# Mutating an antibody Fv against a bacterial DUF5679 domain

A binder at this site on a bacterial DUF5679 domain-containing protein had to accommodate mixed chemistry: a proline-rich N-terminal loop, a helical stretch where nonpolar side chains lay among charged and polar ones, and a strand bearing isoleucines and a glutamate. The structures were computed, and each effect on binding was a judgement of the modelled interface rather than a measurement.

Target: MPIQPDNPFTPQAAKRWIKIPQWAQEKILANVFCGKCLGSVPIILEKAEMRDRDLILMGTCNNCGKKICRVVEPE

Starting Fv: VH: EVQLVESGGGLVKPGGSLKLSCAASGFKFAIYQMSWVRQTPEKRLEWVAMISQKGDTTYYPDSVKGRFTISRDNAKNTLYLQMSSLRSEDTAMYYCARGMAYVGFAYWGQGTLVTVSA VL: DIQMTQSPASQSASLGESVTITCLASQTVDFGLAWYQQKPGKSPQLLIYAASYLADGVPSRFSGSGSGTKFSFKISSLQAEDFVSYYCQQYGSPSMTFGGGTKLEIK

Numbering ran sequentially along each chain, without an antibody numbering scheme. Binder residues are marked heavy or light, and all others belong to the target.

## Trial 1: light F31E and S95P

With light F31E and S95P introduced, the predicted verdict for binding was impairment. In CDR-L1, light F31 had rested against K15 and I18, whereas glutamate made no lasting contact, and light Y49 lost its hydrogen bond to the I18 backbone. Light 95 engaged the target in neither form, so losing the aromatic ring was the likelier cause.

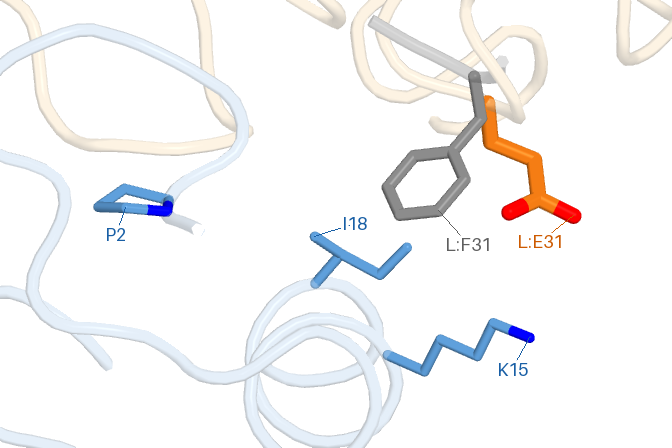
Light F31E is shown with target P2, K15 and I18, the old side chain in gray, the new one in orange and the target residues in blue. The close-ups each come from a single predicted structure, whose polar contacts are dashed; the text follows the consensus of the predictions, so the two can differ.

## Trial 2: heavy A101P and Y102L

Heavy A101P and Y102L, in CDR-H3, were flagged as a predicted affinity gain over the starting design. Leucine gave up the tyrosine's hydrogen bond to N7 but kept F9 and A14 and reached W17 and I18, plausibly a better fit to this nonpolar cluster. Proline left N7, retained F9 and added a backbone hydrogen bond to W17. Both mutations were carried forward.

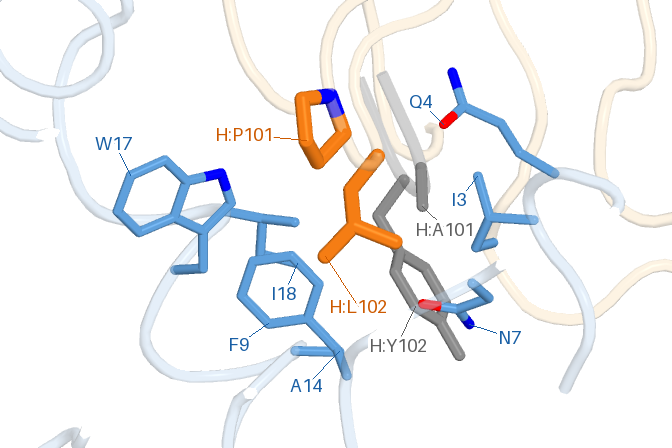
Heavy Y102L and A101P are shown with target N7, F9, A14, W17 and I18.

## Trial 3: heavy A106P and Y107S, light G92Y and M96Y

When heavy A106P and Y107S and light G92Y and M96Y were made, predicted binding went up. In CDR-L3, light Y92 lay against M1, P2 and I3, where glycine had offered little, and formed a backbone hydrogen bond with I3. Light Y96 reached P5. Heavy 106 stayed peripheral, while heavy S107 and P101 lacked the earlier hydrogen bonds to E26 and W17, respectively. Covering the N-terminal loop may have outweighed these losses, although no mutation was isolated. All four were kept.

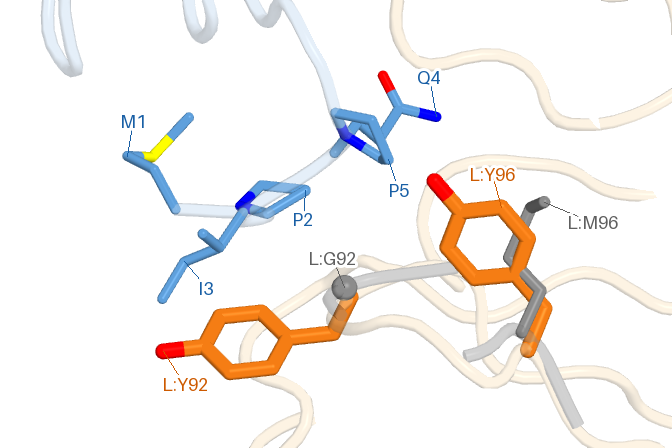
Light G92Y and M96Y are shown with target M1, P2, I3, Q4 and P5.

## Trial 4: heavy Y32R and M50E

The computed verdict on heavy Y32R with M50E was severe impairment relative to the best design so far. In CDR-H1, heavy Y32 had grazed E26 and L29, and arginine only brushed L29. Glutamate largely gave up the contact of heavy M50 with P5. Placing charges near nonpolar residues may have been costly, but the contacts did little to explain so large a drop.

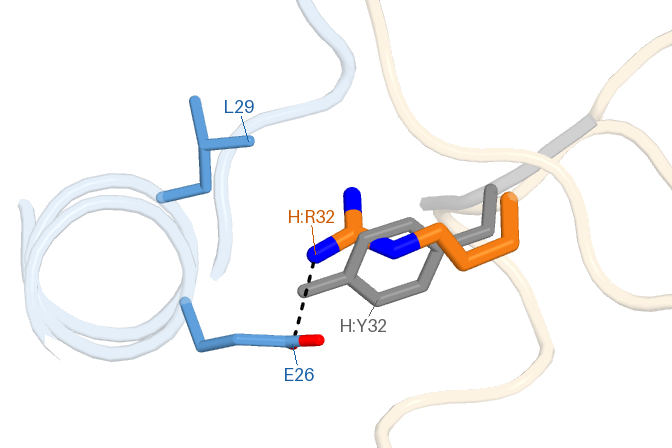
Heavy Y32R is shown with target E26 and L29.

## Trial 5: heavy L102R and light L54I

Heavy L102R with light L54I was flagged as a large predicted affinity loss. Arginine remained beside F9, A14 and W17 but lost the leucine's contact with I18 and backbone hydrogen bond to Q4. Light F31 also left I18, while light 54 lost only a faint contact with Q22. A charge in the nonpolar cluster was the most plausible liability.

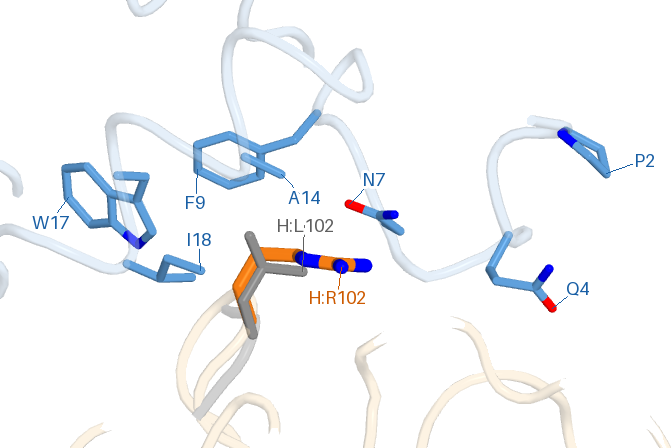
Heavy L102R is shown with target Q4, F9, A14, W17 and I18.

## Trial 6: heavy T57N and light Y53F

After heavy T57N and light Y53F, predicted binding stayed about level, and neither was retained. Phenylalanine met I18 and K19 as tyrosine had, suggesting that the hydroxyl was dispensable. In CDR-H2, asparagine loosened the contact of heavy 57 with D6 at no evident cost.

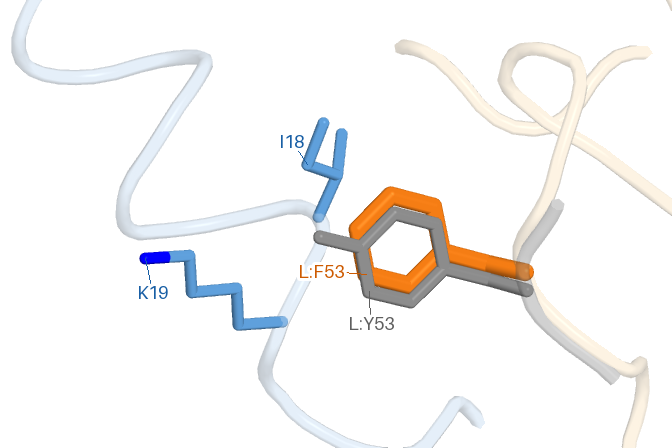
Light Y53F is shown with target I18 and K19.

## Trial 7: heavy Q33T and M100L

With heavy Q33T and M100L introduced, the modelled verdict was essentially no change, and the pair was dropped. Threonine lost the glutamine's hydrogen bond to the P5 backbone, and leucine kept Q22 and E26 but not Q25. New contacts from heavy P101 to W17 and L29 may have compensated.

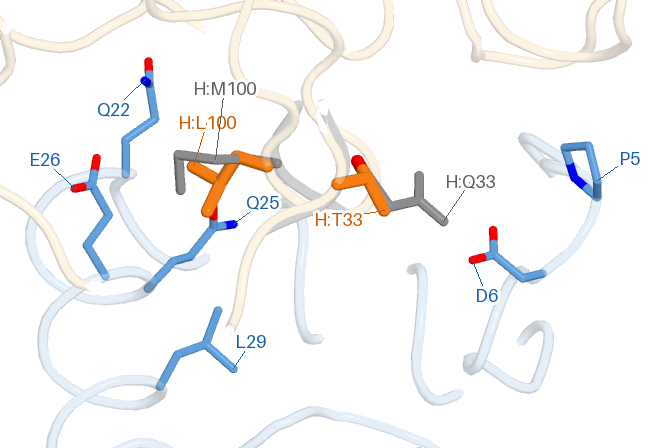
Heavy M100L and Q33T are shown with target P5, Q22, Q25 and E26.

## Trial 8: heavy Y32R and light L54V

The flag on heavy Y32R with light L54V was a large predicted loss of affinity, even though arginine now formed a salt bridge with E26. Light 54 lost its faint contact with Q22, and light Y49 left I18. Both Y32R designs had fared very poorly, suggesting a supporting role for the tyrosine, but so had both designs altering light L54, and blame remained uncertain.

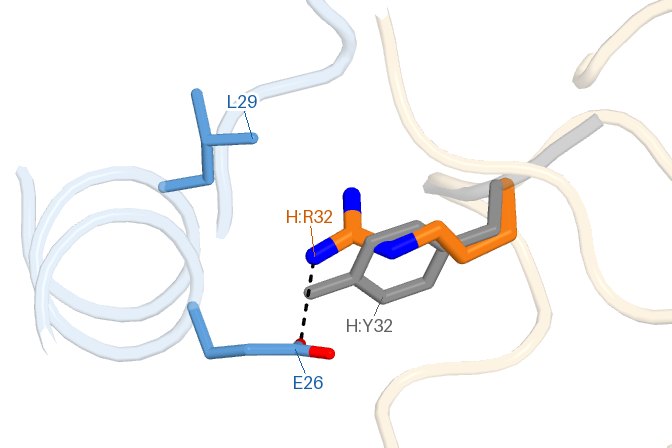
Heavy Y32R is shown with target E26 and L29.

## Trial 9: heavy R98K and P101A

When heavy R98K and P101A were made, computed binding stayed put, and the best design so far was unchanged. Lysine preserved the salt bridge with E26, and alanine still met F9. This tolerance suggested that the gain in trial 2 owed more to heavy L102 than to the proline.

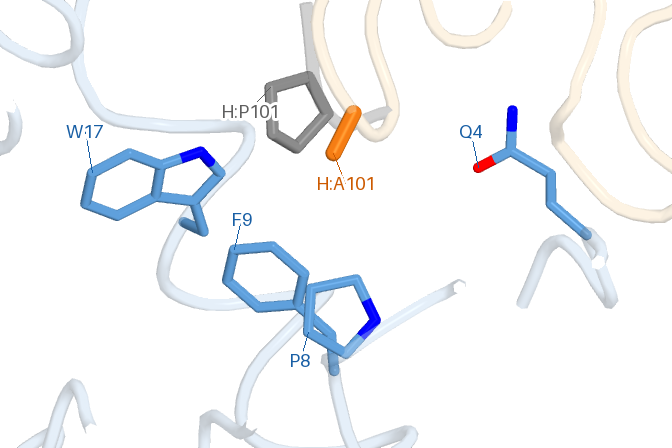
Heavy P101A is shown with target Q4, P8, F9 and W17.

## Trial 10: heavy K54Q and light A55L

For heavy K54Q with light A55L, the predicted verdict was impairment. In CDR-H2, glutamine stayed against I44 but, being neutral, could not keep the salt bridge with E46. Light L55 pressed closer to Q22, which gained a hydrogen bond with light Y49 but lost heavy M100 and V103. Either the missing charge or this rearrangement could have been responsible.

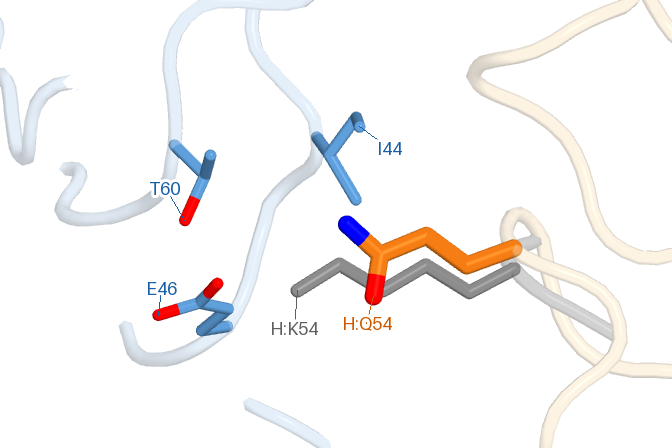
Heavy K54Q is shown with target I44, E46 and T60.

## Trial 11: light F31R and D56L

Light F31R and D56L were flagged as a predicted affinity loss. Arginine abandoned the ring's contacts with M1, P2 and I18, so a charge of either sign had now left light 31 disengaged. In CDR-L2, light D56 had hydrogen-bonded to the backbone of Q22 and W23, a role unavailable to a leucine side chain, which only skimmed them.

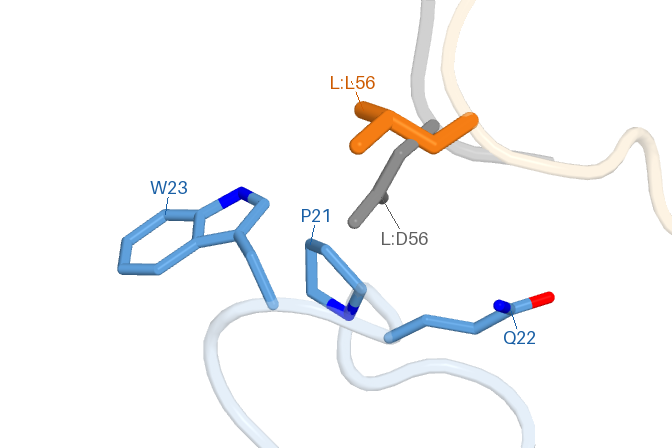
Light D56L is shown with target P21, Q22 and W23.

## Trial 12: heavy K28P and light P94V

Once heavy K28P and light P94V were made, predicted binding rose, and both were carried forward. Heavy 28 still lay against P42 and light 94 against P5, while heavy M100 lost Q22, so the contacts did not explain the gain. Altered conformational preferences in CDR-H1 or CDR-L3 were one possibility.

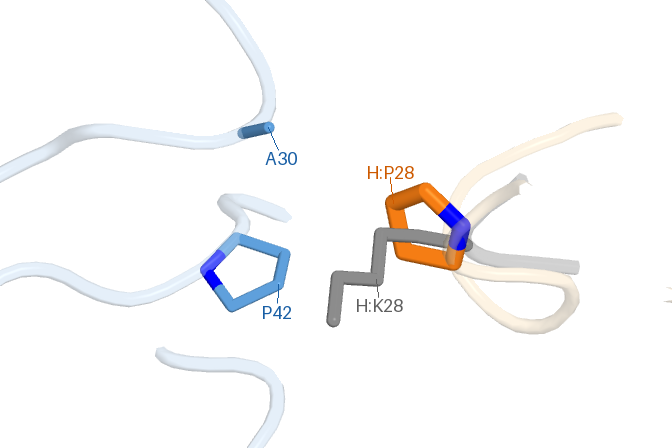
Heavy K28P is shown with target A30 and P42.

## Trial 13: light D30S and Y96F

With light D30S and Y96F introduced, the computed verdict was little change, and neither was kept. Serine lost the aspartate's hydrogen bond to the M1 backbone, while phenylalanine retained Q4 and added P5. I3 traded its hydrogen bond with light Y92 for contacts with heavy L102 and light F31, suggesting that the N-terminal loop could settle in comparable ways.

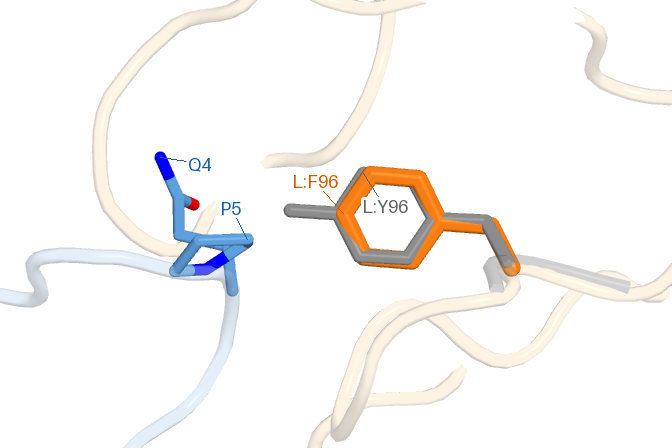
Light Y96F is shown with target Q4 and P5.

## Trial 14: heavy Y59I, light Y53R, D56S and V94Q

Heavy Y59I with light Y53R, D56S and V94Q drew a flag for predicted affinity loss. Heavy I59 lost P5, although light Q94 kept it. Light R53 exchanged ring contact with I18 for a hydrogen bond to its backbone, and light Y49 let go of I18. Light S56 removed a negative charge near E26 but forfeited the hydrogen bonds to Q22 and W23. As in trial 11, those bonds may have mattered, though accompanying mutations prevented firm attribution.

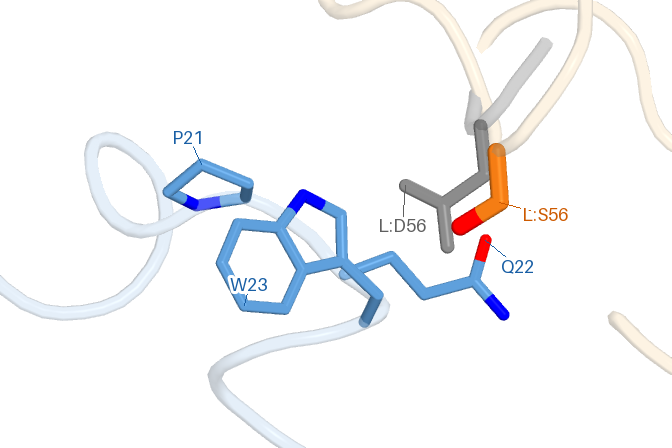
Light D56S is shown with target P21, Q22 and W23.

## Trial 15: heavy Q53W and light Y91T

When heavy Q53W and light Y91T were made, modelled binding fell sharply. Tryptophan met I44 as glutamine had, but neighbouring heavy K54 lost its salt bridge with E46, perhaps through crowding. Light Y91 had only brushed P2 and Q4, and threonine brushed P2 alone, so any role for that ring in supporting the loops remained conjecture.

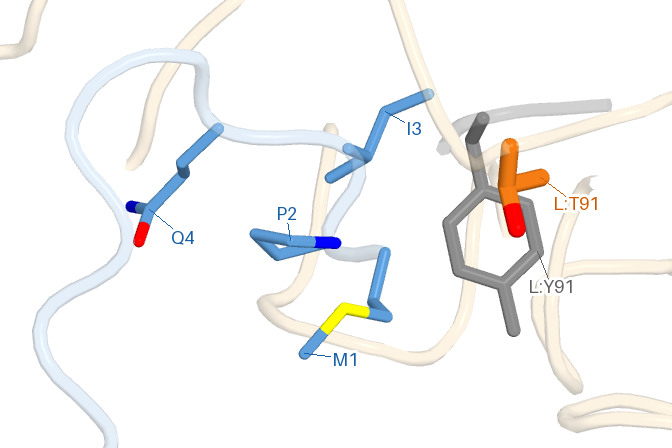
Light Y91T is shown with target M1, P2, I3 and Q4.

## The resulting design and the site's preferences

The best design overall came from trial 12 and carried heavy K28P, A101P, Y102L, A106P and Y107S with light G92Y, P94V and M96Y. It was predicted to bind far better than the start, with a confidently modelled interface.

Final Fv: VH: EVQLVESGGGLVKPGGSLKLSCAASGFPFAIYQMSWVRQTPEKRLEWVAMISQKGDTTYYPDSVKGRFTISRDNAKNTLYLQMSSLRSEDTAMYYCARGMPLVGFPSWGQGTLVTVSA VL: DIQMTQSPASQSASLGESVTITCLASQTVDFGLAWYQQKPGKSPQLLIYAASYLADGVPSRFSGSGSGTKFSFKISSLQAEDFVSYYCQQYYSVSYTFGGGTKLEIK

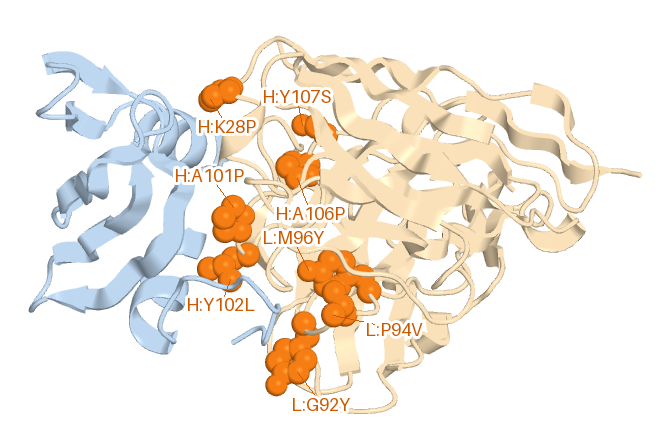
The final complex is shown with the target in pale blue, the binder in pale orange and side chains differing from the start as orange spheres.

Although mutations were always tested in combination, the predictions favored nonpolar coverage: leucine at heavy 102 against F9, A14, W17 and I18, aromatic rings at light 31, 49 and 53 around I18, and rings at light 92 and 96 and heavy 59 along the N-terminal loop. Heavy P28 and light V94 were favored as a pair, and heavy I31, never varied, covered L29, P42, I43 and I44.

Among polar contacts, the predictions favored lysine at heavy 54 for E46 and aspartate at light 56 for the Q22 and W23 backbone, and accepted arginine or lysine at heavy 98 for E26. They disfavored designs with charges at heavy 32, 50 or 102 or light 31 or 53, tryptophan at heavy 53, or replacements for light L54 or Y91.